Mutating a nanobody against a Dyella VOC family protein

The target is a VOC family protein from an unclassified Dyella: MDVTAYLMFDGRCEEAFQFYERCLGGKIQRLVRYSDMPDCPPEMKQAVGDRIAHVNLKVDGCMLMGSDSGDPQKYPHEGYKGFSVCINSQDVDQAEKVFQALSEQATTITMPLSKTSWSERFGMLVDRYGVEWMVNVDMRG

The binder is a 113-residue nanobody, which starts as: QVQLQESGGGLVQAGGSLRLSCAASGNIEVGVVMGWYRQAPGKEREFVAAIALNGGILYADSVKGRFTISRDNAKNTVYLQMNSLKPEDTAVYYCASLLEGYWGQGTQVTVSS

The two are predicted to dock like this:
Amino acid sequence: MDVTAYLMFDGRCEEAFQFYERCLGGKIQRLVRYSDMPDCPPEMKQAVGDRIAHVNLKVDGCMLMGSDSGDPQKYPHEGYKGFSVCINSQDVDQAEKVFQALSEQATTITMPLSKTSWSERFGMLVDRYGVEWMVNVDMRG
Amino acid sequence: QVQLQESGGGLVQAGGSLRLSCAASGNIEVGVVMGWYRQAPGKEREFVAAIALNGGILYADSVKGRFTISRDNAKNTVYLQMNSLKPEDTAVYYCASLLEGYWGQGTQVTVSS
Repeated sequence: MDVTAYLMFDGRCEEAFQFYERCLGGKIQRLVRYSDMPDCPPEMKQAVGDRIAHVNLKVDGCMLMGSDSGDPQKYPHEGYKGFSVCINSQDVDQAEKVFQALSEQATTITMPLSKTSWSERFGMLVDRYGVEWMVNVDMRG
Repeated sequence: QVQLQESGGGLVQAGGSLRLSCAASGNIEVGVVMGWYRQAPGKEREFVAAIALNGGILYADSVKGRFTISRDNAKNTVYLQMNSLKPEDTAVYYCASLLEGYWGQGTQVTVSS
């Protein structure tokens, strides 16, 4: 059994996942546009543009998924509330590089990455797309 | 293994209605974007409607207002309610999983005048 976050966007999904691929060092394994539908009519291609129907990003043994809404009037993007995507690393240098990369044009640095009484490195941010992240390195026993 | 099973086709008089069903099995990606296509004799296959798990619905202009696509996620089934049918709607209707590129075998819809 695997548990995976599925992130919803309103037209920025491809840009966001290319950014995450660079920040996390993973690989986008599948990216499908609504316009990739077989025999897609020209007027429908114009309406959906480059919107992403599905994307997945593989990072080590984990996966992150996302899409753009196919109908923004019925499914408007209302932001992200009440959750964070947590990155757990065993490597302080990796965690610092990842946090710095995600911080590029970030909306908020909620907590700069630093050592705490319970974590070797911990930080929190809201990235340029409004996604909330935590980066953590467990303390050595 | 992915399997798509269509049902609900048949013969109906112009102005009538039919409801097509497509039961899908497989992984979550099979059901993320599902659609209906049709092909009449001697014509190219054309898009009819699509529905995404995250709420997007798209219709071809030729069926807007007459056809309604919906889904029952508990049954992993997509429906096409076809109202006010016209002889021009006569075709083999195919269910498809757009992300995985899988197609059903087709179900015949014949609309008599």

The site combines a strand surface, including target M8, R30, H54 and S67, with a loop and helix carrying target M37, P38 and M44. The nanobody's three binding loops, CDR1 to CDR3, reach the strands, while its framework lies against the stretch from target M37 to M44. All structures and binding outcomes here come from computation, not measurement. Each variant is made from the best design so far, the parent sequence, and mutations always refer to the binder.

We begin with E29M + G55I + I57D + L99S. Binder E29 hydrogen bonds to target H54 and N56, and L99 rests against target V32 and H54, while G55 and I57 contribute little. The short version: worse predicted binding. No reliable pose emerges, so lost hydrogen bonds and packing are only a plausible explanation.

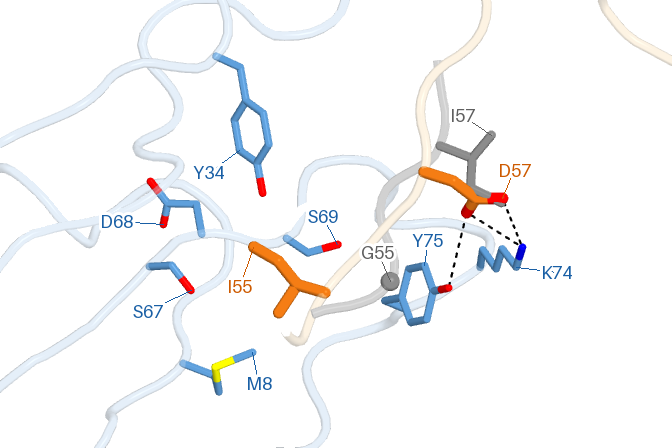
G55I and I57D near target Y34, S69 and Y75, with old side chains gray, new ones orange and target residues blue. Throughout, dashed lines are the polar contacts of just the one model drawn; the description keeps to bonds found in a majority of the models.

Consider I28M + G56Q + I57L. Neither isoleucine holds a steady contact, and G56 only grazes target G70, D71 and Y75. Predicted binding improves, and this becomes the parent sequence. Binder Q56 hydrogen bonds to target S69 and the backbone of G70 and D71, and lies against Y75. Binder M28 finds target M65, although E29 lets go of target H54. A long amide suits a loop with exposed backbone, but the methionine may share the credit.

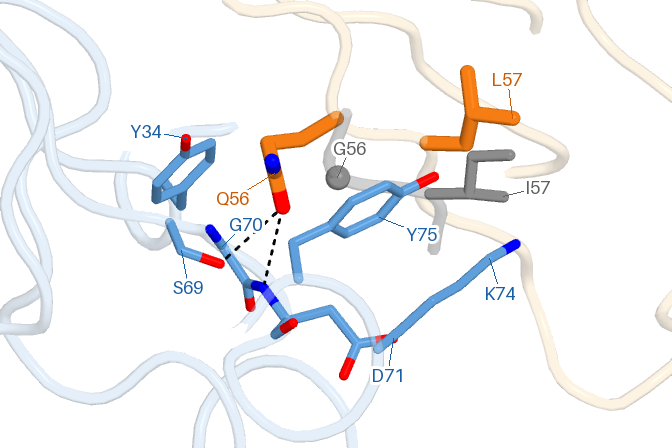
G56Q and I57L beside target S69, G70, D71 and Y75.

A50V + Q56L replaces that glutamine, along with an alanine that brushes target M37. If we introduce the pair, we see much looser predicted binding. V50 reaches target M44 and L56 leans on target Y34 and G70. Leucine's side chain cannot hydrogen bond, which probably costs more than the new packing returns.

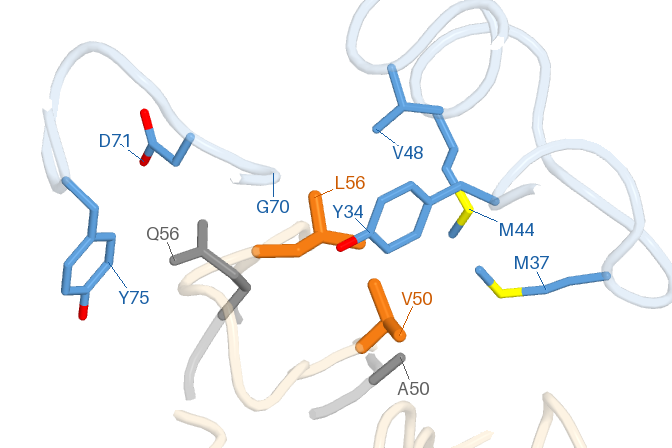
Q56L and A50V among target Y34, M37, M44 and G70.

Q56N + L57E + Y59Q shortens the same glutamine and changes two residues in light contact with target Y75 and M44. These mutations compromise predicted affinity. Yet N56 keeps the loop hydrogen bonds and E57 gains a salt bridge to target K74, so the contacts do not explain the drop.

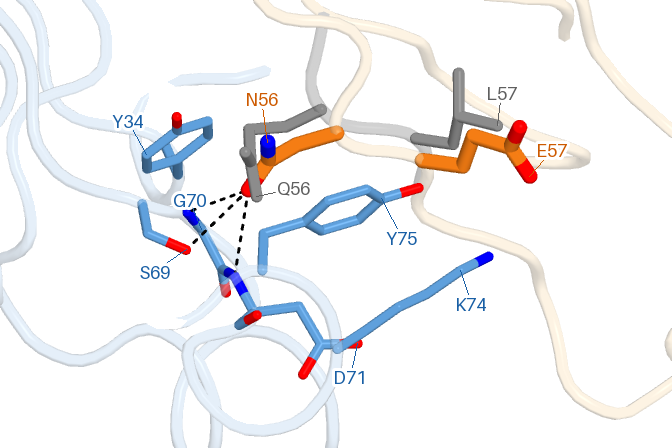
Q56N and L57E with target S69, K74 and Y75.

In L57T + L58S, the first leucine skims target Y75 and the second nestles against target Y34, M37 and M44. The binder carrying both mutations is predicted to fall far below the parent sequence. It has no dependable pose, but a small polar serine seems a poor match for that greasy patch.

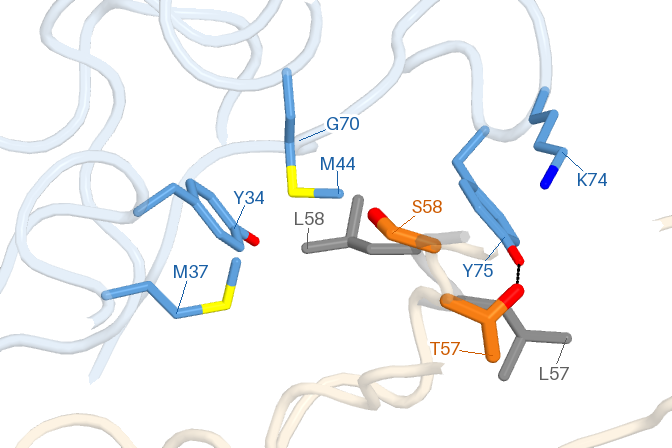
L58S and L57T near target Y34, M37, M44 and Y75.

L53F + G55A + L58P also changes that leucine, plus L53, which touches target Y6, and G55, which grazes target Y75. In short: about the same predicted binding. The pose shifts, placing F53 on target Y6 and M8, A55 on target Y34 and G70, and P58 on target E43, M44 and A47. These gains may offset lost contacts with target M65 and S69.

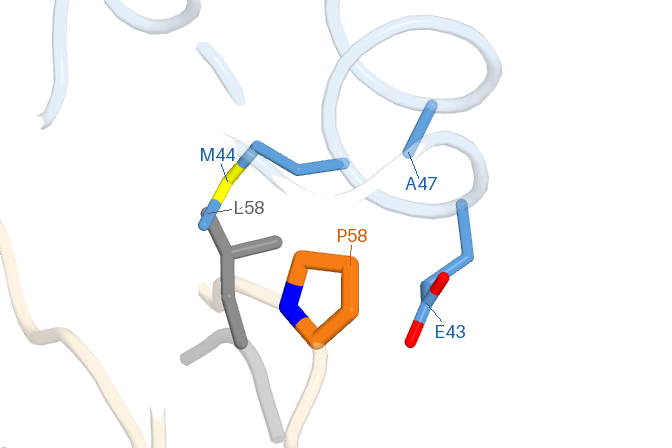
L58P by target E43, M44 and A47, with the old binder laid onto the new pose.

Take L53F + L58R + L98I + L99F. Besides the leucines on target Y6 and the M44 patch, it replaces two in CDR3: L98, on target M37 and P38, and L99, on target V32 and D36. Modelled binding worsens. F99 widens its contacts, but F53 has no steady partner, and R58 trades target Y34 and M37 for a backbone hydrogen bond to G70. The lost packing may outweigh the gains.

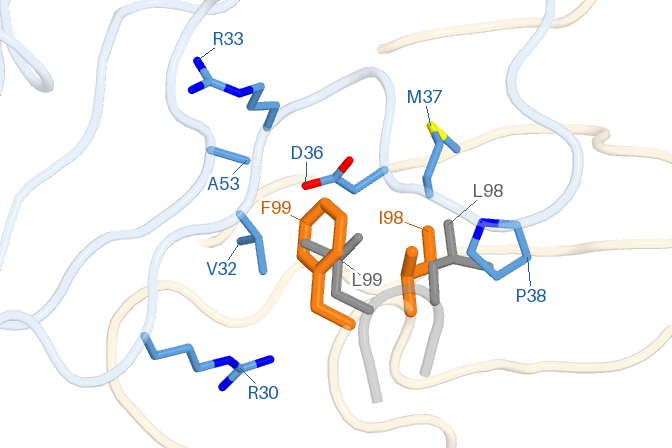
L99F and L98I near target V32, D36, M37 and P38.

L53F + L98K again replaces the leucines on target Y6 and on target M37 and P38. With these two in place, we see looser predicted binding. F53 touches target Y6 and H54, but K98 loses target M37, and binder Y37 releases target P38. A charge beside this nonpolar part of the loop is a reasonable suspect.

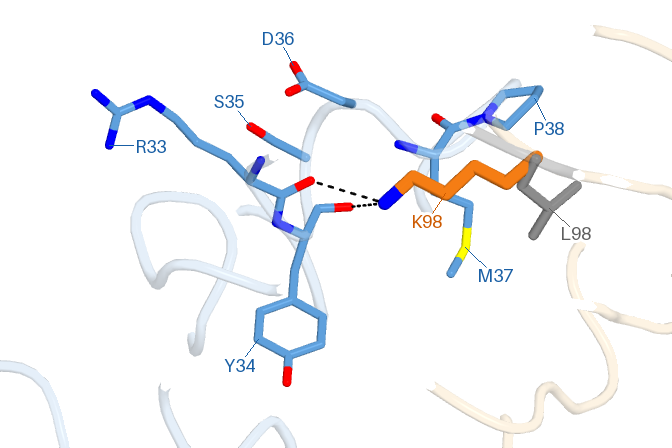
L98K beside target D36, M37 and P38.

E29L + L98F + L99Q alters both CDR3 leucines, which cover target V32 and D36 to P38, and a glutamate now only brushing target R30 and N56. The mutations sharply reduce predicted affinity and leave no trustworthy pose. Polar glutamine at binder position 99 may suit target V32 poorly, though nothing isolates it.

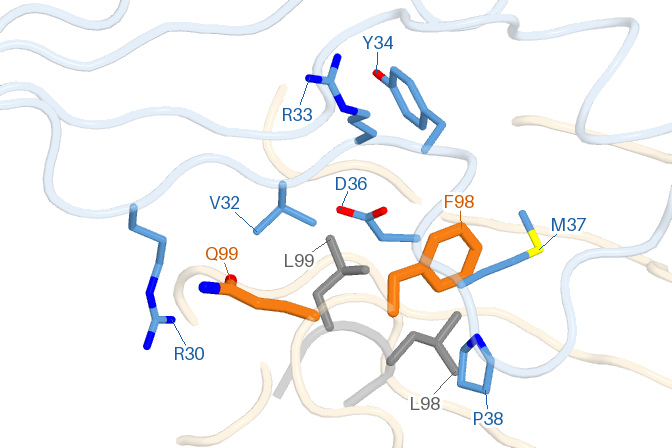
L99Q and L98F near target V32, M37 and P38.

Next is G55E + L98Y, where the glycine skims target Y75 and the leucine sits on target M37 and P38. This variant underperforms the parent sequence in predicted binding. E55 adds no contact, and Y98 lies on target V32 and M37 while binder L99 and L58 lose those respective partners. The larger ring may be displacing its neighbours.

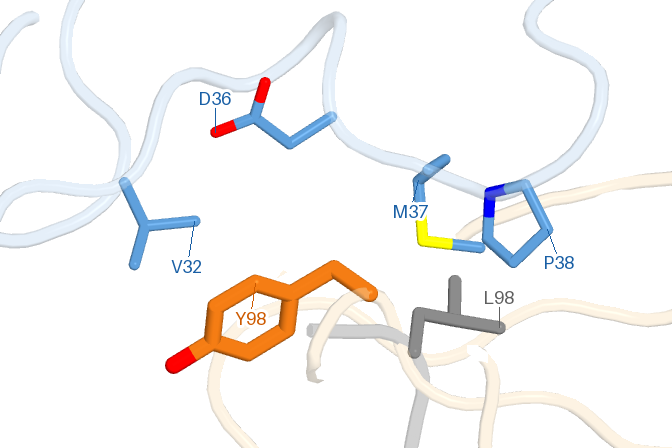
L98Y with target V32, D36, M37 and P38.

L58N + L98I + E100L changes two leucines that share target M37, and the glutamate that forms a salt bridge with target R30. The short version: much worse predicted binding. No pose is convincing. Leucine cannot pair with arginine's charge, and asparagine is polar for the patch around target M44, so either could be responsible.

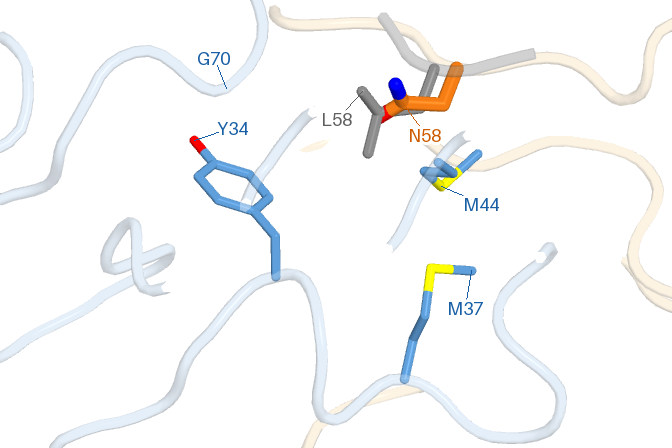
L58N near target Y34, M37 and M44.

Now consider V33T + A50P + L57H + L58A. The first three positions make only glancing contact with target M37, A53 or Y75, while L58 covers the M44 patch. Predicted binding deteriorates greatly, with no settled pose. Alanine may leave the patch bare, and proline could distort the binder's backbone.

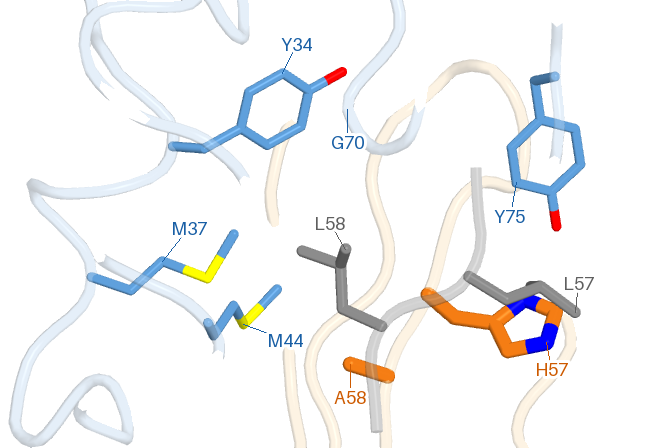
L58A and L57H near target Y34, M44 and Y75.

In V33W + N54Y + L98M + E100D, V33 scarcely reaches target M37 and A53, and N54 touches target M8 and hydrogen bonds to Y34, S67 and the D68 backbone. L98 covers target M37 and P38, and E100 pairs with target R30. If we introduce all four, we see tighter predicted binding, making this the parent sequence.

W33 now presses on target Y34, M37 and A53, and Y54 spans target Y6, M8 and S67, keeping a hydrogen bond to S67. M98 and D100 retain target M37 and R30, and binder E29 regains target H54. The two aromatic rings plausibly fill space that the smaller residues left open.

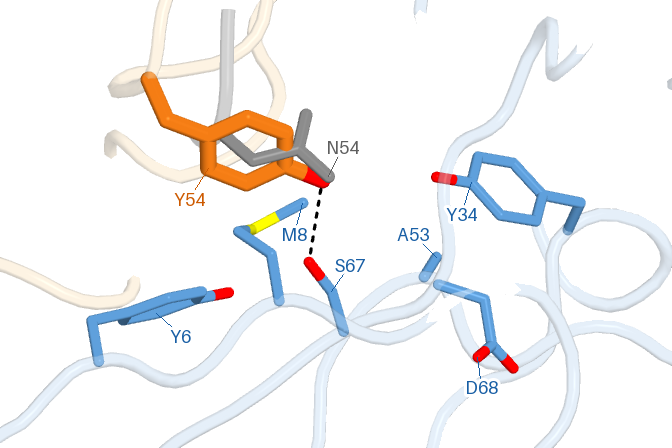
N54Y among target Y6, M8, Y34 and S67.

W33V + Y54N + L57I + L58F reverts both aromatics. It also changes L57, whose backbone now hydrogen bonds to target Y75, and L58, now on target M44 and G70. These mutations lower predicted affinity. V33 loses target Y34 and A53, N54 loses target Y6 and S67, and I57 loses its backbone bond, although F58 reaches target A47 and V48. This supports a role for the aromatics without separating them from the other changes.

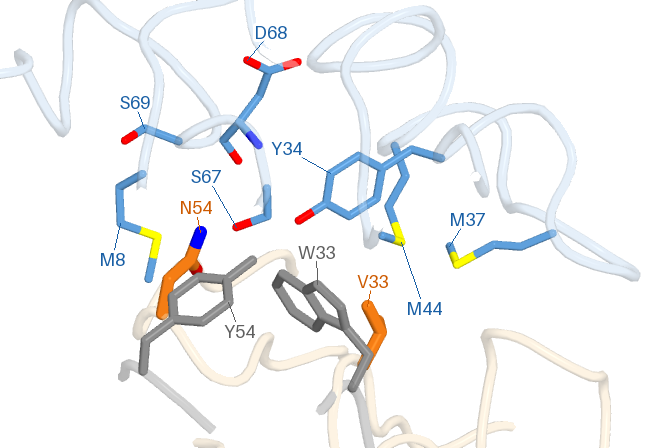
Y54N and W33V with target M8, Y34, M37 and D68.

E29D + L58I + M98V acts on a glutamate engaging target R30, H54, N56 and M65, the leucine on target M44 and G70, and the methionine on target M37. This binder is predicted to trail the parent sequence by a wide margin. I58 and V98 still find nonpolar partners, but D29 holds no steady contact. Aspartate has the same charge and may simply be too short.

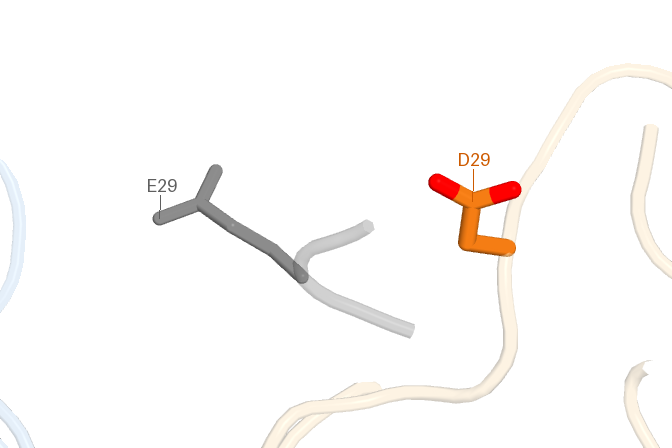
E29D, with the old binder laid onto the new pose and no target residue close enough to draw.

Y54S + Q56D replaces the ring on target Y6, M8 and S67 and the amide on target S69, G70 and Y75. In brief: predicted binding is far weaker. S54 keeps only target M8, and binder L57 loses its bond to target Y75. D56 preserves most loop contacts, which points toward the missing ring, though a new negative charge near target D71 could also hurt.

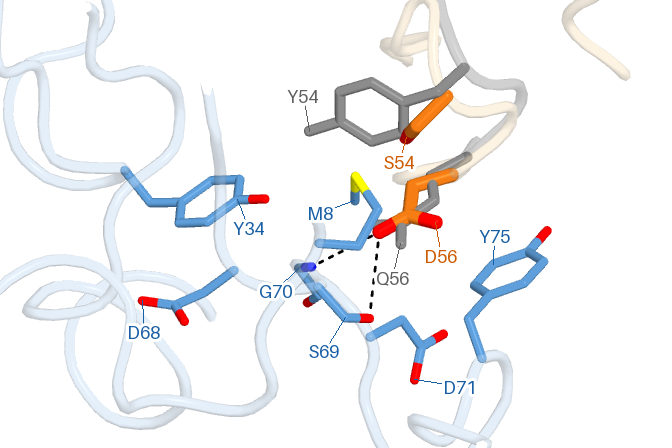
Q56D and Y54S near target M8, S69, D71 and Y75.

Consider E29P + L58V + L99F + D100T. Both acids pair with target R30, E29 also bonds to target H54 and N56, and the leucines' partners include target M44 and V32. Computed binding worsens. F99 spreads over more surface and V58 keeps target M44, but P29 only grazes target R30 and T100 has no steady partner. Losing both salt bridges is a likely cause.

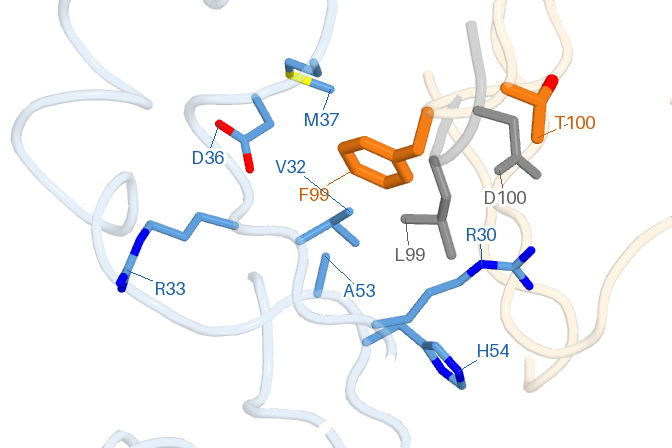
L99F and D100T near target R30, V32, D36 and M37.

V30T + L57M changes a valine with no steady contact and the leucine whose backbone bonds to target Y75. With this pair we see tighter predicted binding, and both mutations are kept. T30 still has no stable partner and M57 keeps the backbone bond. Binder L99 gains target M37 while Q56 loses its hydrogen bond to target S69, so the contacts offer no clear reason.

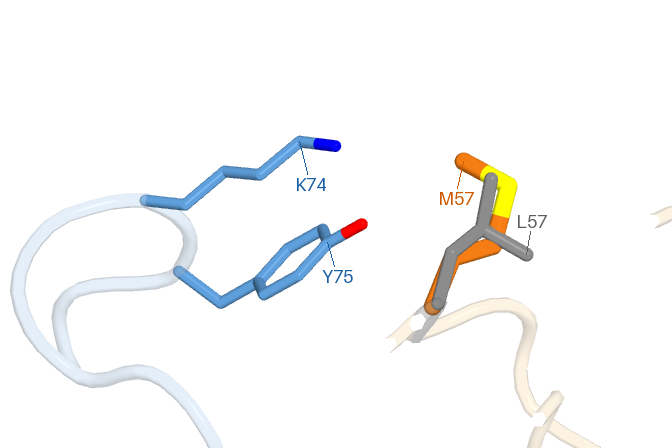
L57M beside target K74 and Y75.

That variant is the best overall, carrying I28M + V30T + V33W + N54Y + G56Q + I57M + L98M + E100D. It is predicted to bind far better than the starting nanobody, with a confidently modelled interface. Its sequence is: QVQLQESGGGLVQAGGSLRLSCAASGNMETGVWMGWYRQAPGKEREFVAAIALYGQMLYADSVKGRFTISRDNAKNTVYLQMNSLKPEDTAVYYCASMLDGYWGQGTQVTVSS

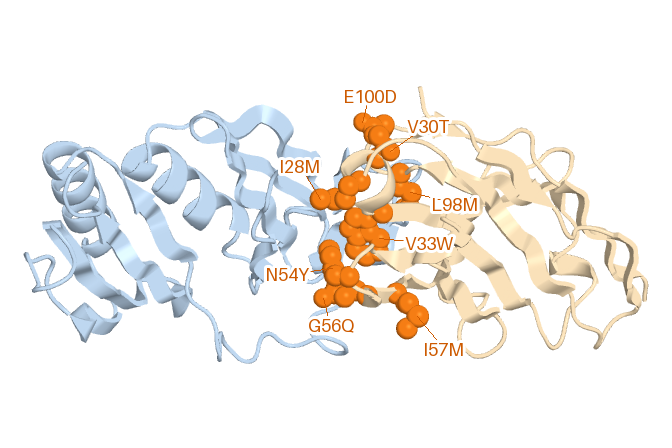
The final complex, with the target pale blue, the binder pale orange and side chains that differ from the start as orange spheres.

Against this target, the predictions favor broad nonpolar coverage with polar side chains long enough to reach their partners, though every mutation was tested alongside others. Aromatics suit binder positions 33 and 54, with tryptophan against target Y34, M37 and A53 and tyrosine across target Y6, M8 and S67. Binder M28, L58, M98 and L99 cover target M65, M44, M37 and V32, respectively. In the unmutated framework, Y37, R45, F47 and W103 hold the target stretch from P38 to M44.

The favored polar residues are glutamine at binder position 56 for the target loop around G70, glutamate at 29 for target H54 and N56, and an acid at 100 for target R30. The predictions disfavor variants that shorten E29 or Q56, strip their polar groups, or put polar side chains at binder positions 58, 98 or 99. They also warn against counting on one added contact, since a new salt bridge or wider packing can accompany a drop in predicted binding.